# Nanobody substitutions against a bacterial MoaD/ThiS family protein

Target, a bacterial MoaD/ThiS family protein or one domain of it: MKIQAKSFFTVLSGGRPTIKVFDMPEGTTAEEVIREMKIDMSDGAIILINGRPSNEKSVLREGDDFAVMPPVSAA

Starting nanobody, numbered sequentially along the chain: QVQLQESGGGLVQAGGSLRLSCVASGRIDDDNFMVWFRQAPGKERKFVAAIFRTLPWLAESVKGRFTISRDNAKNTVHLQMNSLKPEDTAVYYCHSISIRTEGDYWGKGTQVTVSS

Structure prediction before any mutation:
């Protein structure tokens, strides 16, 4: 199963989003993709699958759009 | 296809305020991550602020001074810059990144100059 994932964590350090394609087993969860992206979630993260808010246990399917963002800042 | 246009830059004295706008000519929906970067002469482009839907992010150097907001009805993102310092002098760029598609778009930039 091919998953295209975008991480927006790198934008906060002045970079571009990280885009990676993973070949993962069927039944792969969002937290497993985040682990493969080597993203530190200790302060939390915002997870979107097909633009919809999701959680780390959400199961991905072939062709899903996956995005992960850092926790928001207090303005 | 999206084109971004920044406006609101100019010359201002330290302690002053400016409000930048970034207007999209094409459709920017709520699946677009909108970012302000700035670049001073001879320096790397640096993150300033971002907004996704209603969720804001701010660089530490601008927290408490800058605010980001979005007006979806006008396809516009605003950066309110208060308590400006000479180190805020830069060209400010608007950037749009879709979480769904592969394209990203940059504006041409607007100059902000803060005099002592």
């Amino acid at each position: 199963m091919k998953i295209q994932a975008k991480s927006f964590f790198t934008v906060l350090s002045g970079g571009r989003p990280t885009i990676k394609v993973f070949d993962m087993p069927e039944g792969t969860t969002a937290e497993e993709v985040i682990r493969e992206m080597k993203i530190d979630m200790s302060d939390g993260a915002i997870i979107l699958i097909n633009g919809r808010p999701s959680n780390e246990k959400s199961v991905l399917r072939e062709g899903d759009d996956f995005a992960v963002m850092p926790p928001v800042s207090a303005a | 296809q999206v084109q971004l246009q920044e406006s609101g830059g100019g010359l201002v004295q330290a302690g002053g305020s400016l409000r930048l706008s970034c207007v999209a000519s094409g459709r920017i929906d709520d699946d677009n991550f909108m970012v302000w970067f700035r670049q001073a002469p001879g320096k790397e482009r640096k993150f300033v602020a971002a907004i996704f839907r209603t969720l804001p992010w701010l660089a530490e150097s601008v927290k408490g001074r800058f605010t980001i907001s979005r007006d979806n009805a006008k396809n516009t993102v605003h950066l309110q810059m208060n308590s400006l310092k000479p180190e805020d002098t830069a060209v400010y760029y608007c950037h749009s990144i879709s979480i769904r598609t592969e394209g990203d778009y940059w504006g041409k930039g607007t100059q902000v100059t803060v005099s002592s």

All structures and binding outcomes here are computed predictions, and none is an experimental measurement.

## The surface around target F8, L48 and M69

Round 1 makes F33->Q in the binder's CDR1 and F52->Y in CDR2. F33 rests on target F8 and M69, and F52 on target L48 and M69. In this variant, predicted recognition of the target is far poorer than in the starting design, which stays the running best. No reliable pose emerges. Losing nonpolar cover at position 33 may contribute, but the two effects are not separated.

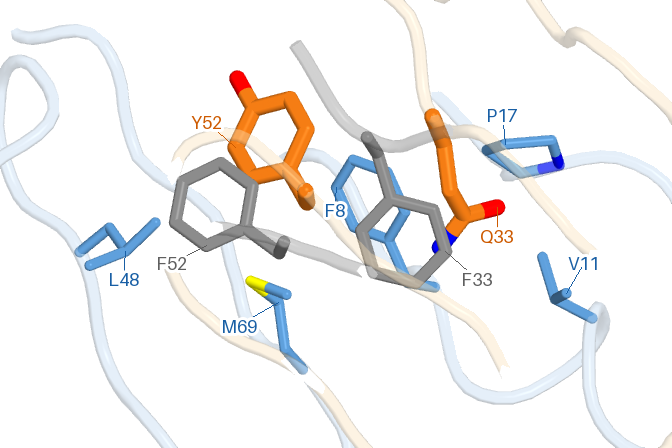
F33->Q and F52->Y near target F8, L48 and M69, with old side chains gray, new ones orange and target residues blue. Only one of the repeated predictions is pictured each time, with dashes for its possible hydrogen bonds; the description keeps to bonds found in a majority of the models.

Round 2 makes I99->L in CDR3, where isoleucine touches target F8 and A67. Modelled engagement of the target persists about unchanged, and I99 stays. L99 touches target F8 and L48 and forms a backbone hydrogen bond to target K6, while binder R100 stops packing against target D65. A similar aliphatic side chain seems to trade contacts evenly.

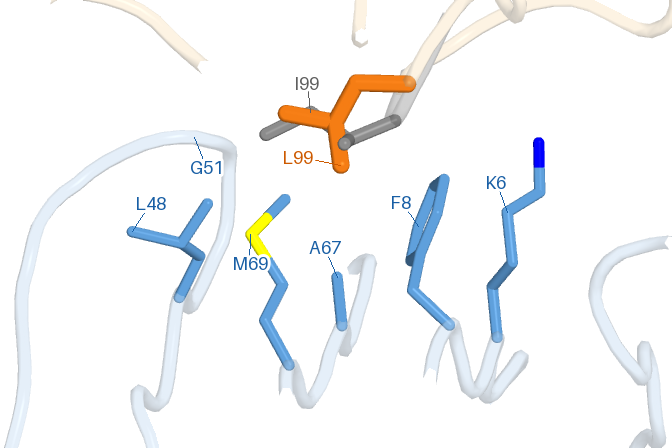
I99->L near target K6, F8, L48 and A67.

Round 3 pairs F33->D with D104->S in CDR3. F33 covers target F8 and M69, and D104 forms a salt bridge with target R16. Predicted effect on the binder's hold: far looser, so neither is kept. The variant cannot be placed with confidence. A carboxylate probably suits the nonpolar patch poorly, and serine cannot supply the salt bridge.

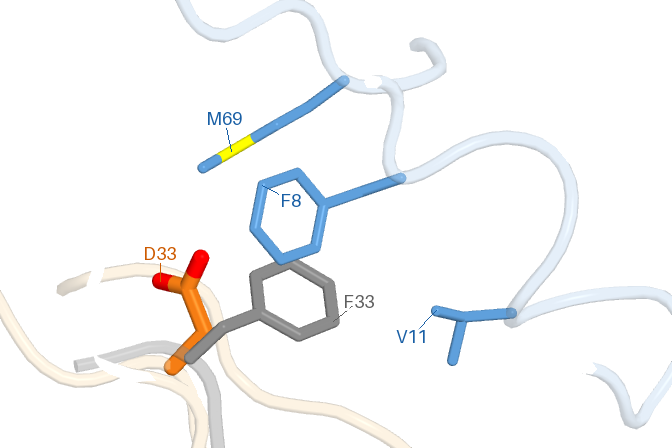
F33->D laid onto the earlier pose, near target F8, V11 and M69.

Round 4 makes F52->K and, in CDR3, I97->R. F52 lies against target L48 and M69, and I97 against target F8 and P17. Computed recognition is far poorer than in the running best, and both are dropped. The pose is uncertain. Either substitution could be costly, since each brings a charge to a hydrophobic contact.

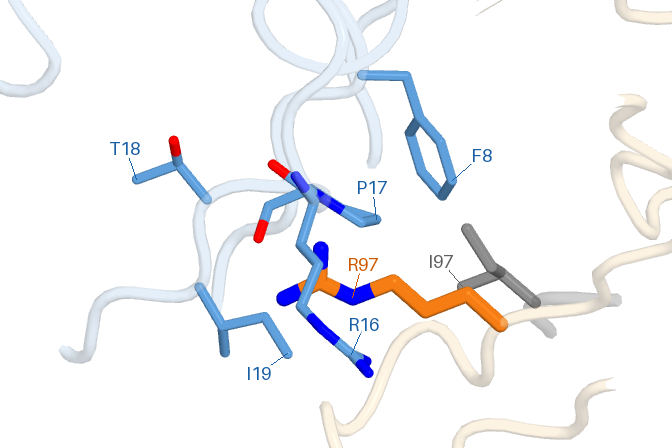
I97->R laid onto the earlier pose, near target F8, R16 and P17.

## Polar contacts at target G51 and K6

Round 5 combines R53->F in CDR2 with T101->V in CDR3. R53 hydrogen-bonds to the backbone of target G51, and the backbone of T101 bonds to target K6. Predicted engagement wanes, and the running best stands. Neither new residue keeps a stable contact, and binder R100 loses its contact with target N50 and its salt bridge to target D65. The nonpolar side chains apparently find nothing to replace those interactions.

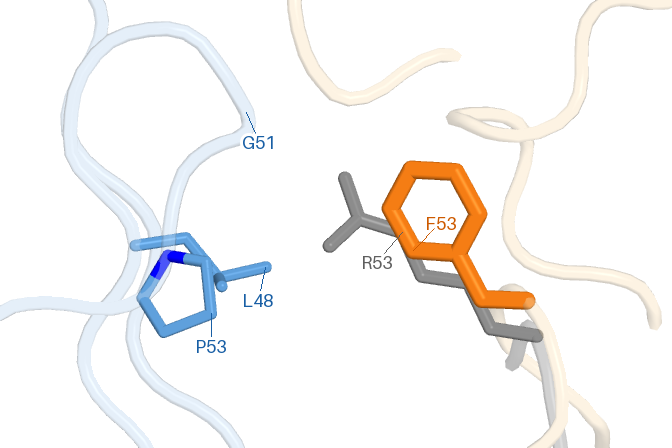
R53->F near target L48, G51 and P53.

Round 6 makes R53->D and I97->V, changing the residue bonded to target G51 and the one resting on target F8 and P17. Expected effect on the hold: looser, so neither carries forward. D53 makes no lasting contact, and V97 touches target V11 and P17. Binder W57 loses target L12, and binder R100 loses target N50. Both R53 replacements forfeit the G51 bond, a plausible shared cause, though neither is tested alone.

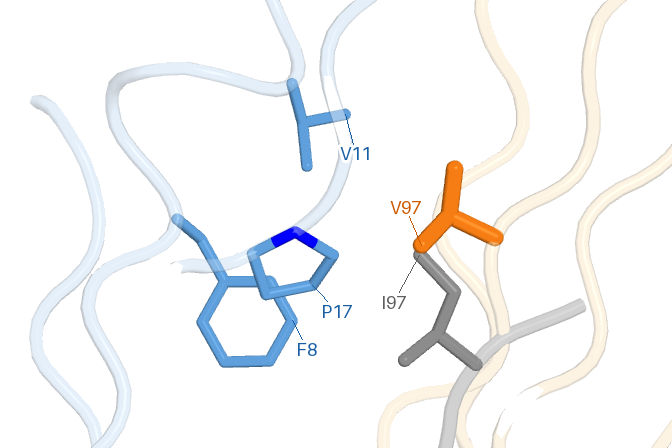
I97->V near target F8, V11 and P17.

Round 7 makes E102->T in CDR3, where glutamate only grazes target Q4 and K6. Predicted recognition improves, and this variant becomes the running best. T102 merely brushes target K6, so the contacts do not explain the gain.

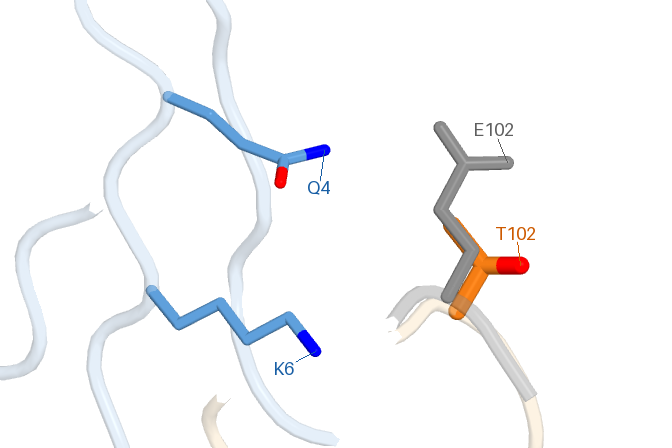
E102->T near target Q4 and K6.

## The CDR loops over target F8 and M69

Round 8 makes I99->D and R100->P in CDR3. In the running best, I99 leans on target F8 and R100 forms a salt bridge with target D65. Modelled engagement wanes sharply, and both are discarded. The new residues form backbone hydrogen bonds to target R16, and P100 meets target P17, T18 and I19. Binder L58 loses its backbone bond to target S73. The loop seems to settle elsewhere, where new contacts fail to make up for the old ones.

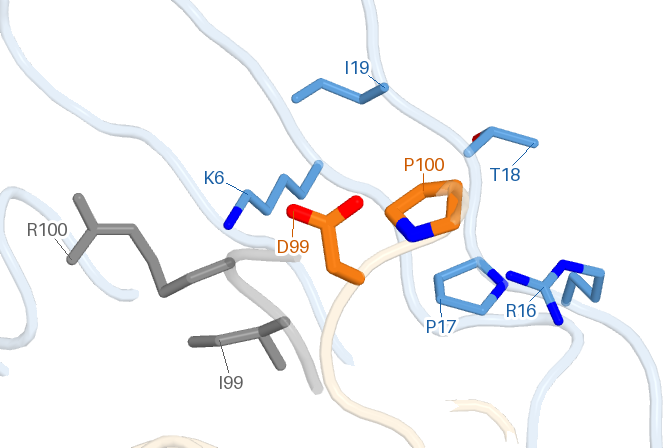
I99->D and R100->P near target R16, P17, T18 and I19, with the old binder laid onto the new pose.

Round 9 pairs F52->I with I99->Y. F52 contacts target L48 and M69, and I99 contacts target F8. Predicted effect on the hold: far looser, leaving the running best in place. There is no dependable pose. Both positions remain largely hydrophobic, so shape or size may be the problem at either.

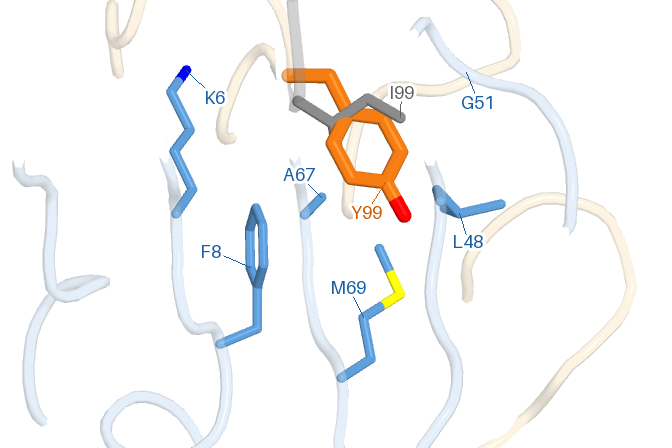
I99->Y laid onto the earlier pose, near target F8, L48, A67 and M69.

Round 10 makes F33->L and, in CDR3, G103->E. F33 sits on target F8, V11 and M69, while G103 has no consistent partner. Computed recognition improves, and both join T102 in the running best. L33 only skims target F8 and V11, E103 finds no steady partner, and binder I99 gains target M69. The smaller leucine may let CDR3 settle differently, but neither substitution can be credited alone.

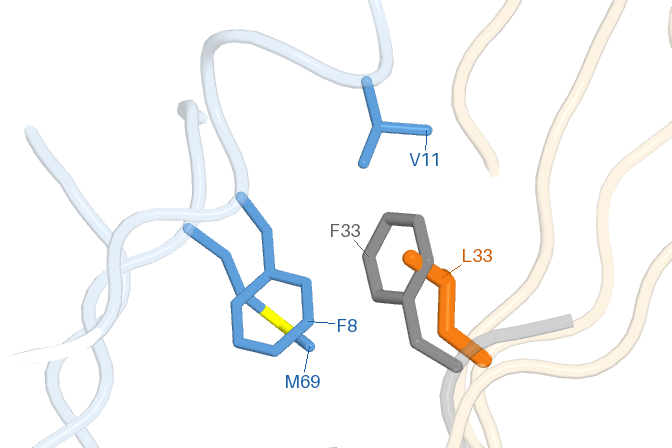
F33->L near target F8, V11 and M69.

Round 11 combines D31->F in CDR1 with F52->L. D31 has no regular contact, and F52 covers target L48 and M69. Predicted engagement wanes, so neither is retained. F31 reaches target N50 and G51, but L52 only grazes target L48. Binder L33 takes over target M69 from binder I99, binder L58 gains target S73, and binder W57 loses packing against target P71. The added contacts apparently do not compensate for the rearrangement.

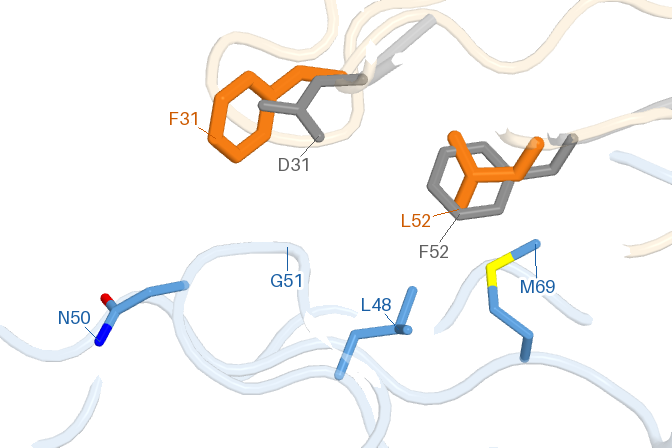
D31->F and F52->L near target L48, N50, G51 and M69.

Round 12 makes I99->N alone, replacing a side chain that touches target F8 and M69. Modelled effect on the hold: far looser, so isoleucine stays. N99 still meets target F8 and adds a backbone bond to target K6, but loses target M69. Binder W57 and T102 lose packing against target P71 and K6, respectively. Since similarly sized leucine is tolerated in round 2, the likely cost is burying a polar amide.

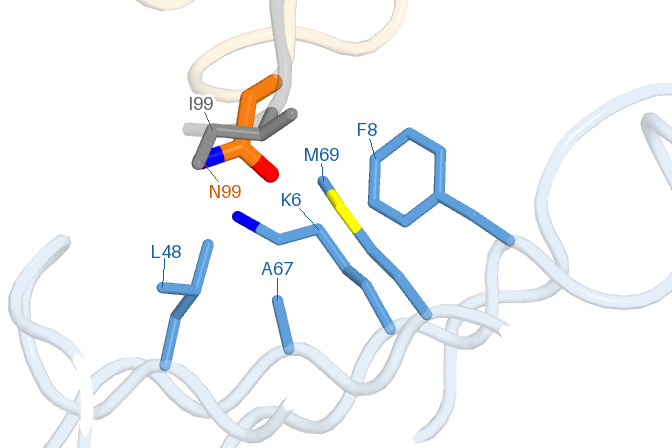
I99->N near target K6, F8 and M69.

## CDR2 against target L48 and M69

Round 13 makes F52->Q and T102->P. F52 rests on target L48 and M69. T102 by now touches target K6, P17 and I19, with a backbone bond to target R16. Predicted recognition is far poorer than in the running best, and both are dropped. Q52 keeps target L48 and bonds to the target G51 backbone, which binder R53 releases. P102 only brushes target K6. Binder D31 and L33 gain contacts, while binder W57 and I99 lose some. Proline may distort CDR3, and glutamine offers less nonpolar surface.

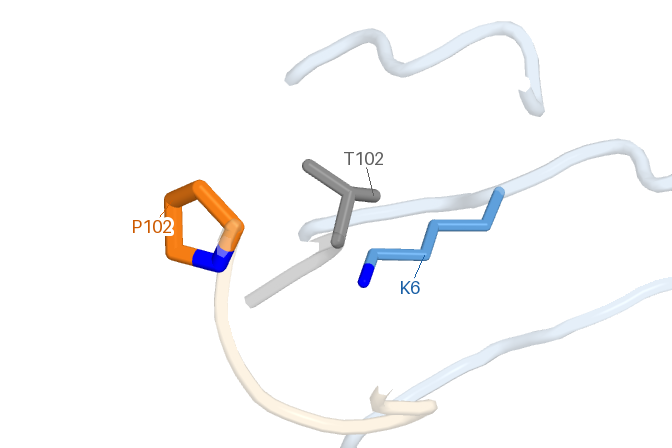
T102->P near target K6, with the old binder laid onto the new pose.

Round 14 tests F52->L alone, removing the ring over target L48 and M69. Computed engagement persists about unchanged, and F52 stays. L52 touches both residues lightly. Binder L33, L58 and R100 gain target M69, S73 and N50, respectively, perhaps offsetting packing lost by binder W57 and I99. This suggests that the decline in round 11 comes from D31->F or from the combination.

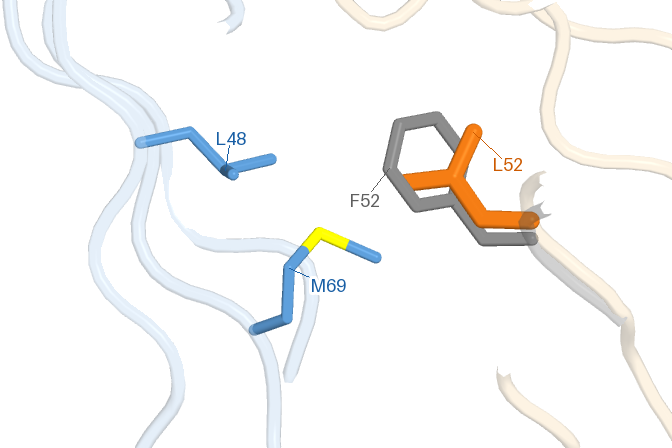
F52->L near target L48 and M69.

Round 15 tests F52->Y alone, adding a hydroxyl to the ring on target L48 and M69. Expected effect on the hold: looser, so phenylalanine is retained. Y52 keeps both contacts, while binder T102 loses packing against target K6. The contacts explain little, though partly burying an unpaired hydroxyl could be costly.

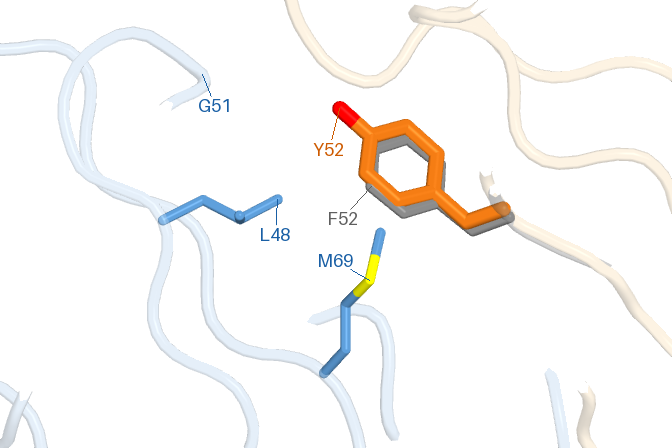
F52->Y near target L48, G51 and M69.

## The target loop at F8 and V11

Round 16 makes L33->W and I97->V. L33 skims target F8 and V11, and I97 lies on target V11 and P17. Predicted recognition improves, and both enter the running best. W33 spans target F8, V11, M69 and P70, and V97 touches target F8, V11 and P17. Binder F37 gains target S13, and binder I99 gains a backbone bond to target K6. Binder V35, P56 and W57 lose links to target V11, S73 and M69, respectively. The broad indole plausibly fills the patch while valine leaves it room, although their shares are unresolved.

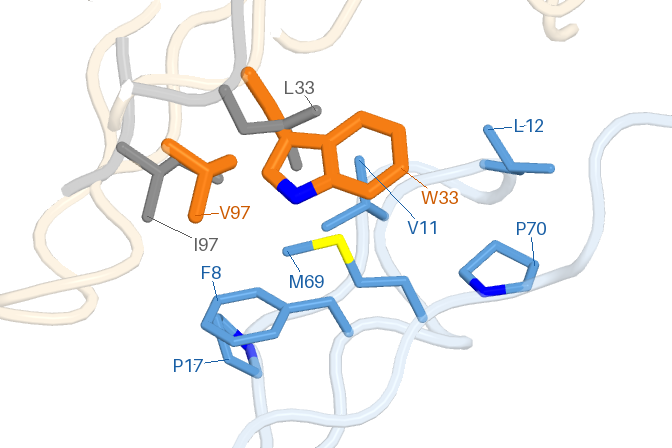
L33->W and I97->V near target F8, V11, P17, M69 and P70.

## The whole interface

The round 16 design is the overall best. It carries F33->W, I97->V, E102->T and G103->E, has a confidently modelled interface, and is predicted to bind far better than the start.

Final sequence: QVQLQESGGGLVQAGGSLRLSCVASGRIDDDNWMVWFRQAPGKERKFVAAIFRTLPWLAESVKGRFTISRDNAKNTVHLQMNSLKPEDTAVYYCHSVSIRTTEDYWGKGTQVTVSS

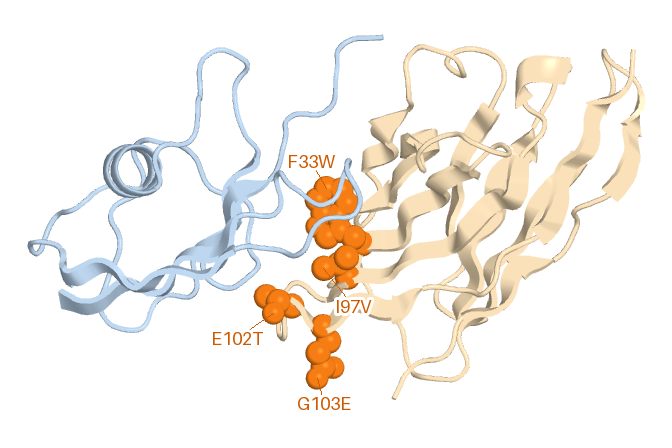
The final complex, with the target pale blue, the binder pale orange and side chains that differ from the start as orange spheres.

The predictions favor nonpolar cover over target F8, V11, L48 and M69. On the binder, that means tryptophan at 33 paired with valine at 97, phenylalanine or leucine at 52, and isoleucine or leucine at 99. Binder W57 lies on target L12, I46, P71 and V72, and framework F37 and F47 also meet target L12, though none of these binder positions is varied.

Around this core, the predictions favor threonine over glutamate at binder position 102. They also lean toward keeping binder R53 for the target G51 backbone and binder D104 for target R16, on evidence from paired substitutions only. They disfavor asparagine at 99 and tyrosine at 52. With less certainty about the cause, they also disfavor charged or amide side chains at the hydrophobic positions 33, 52, 97 and 99, phenylalanine at 31, and proline at 100 or 102.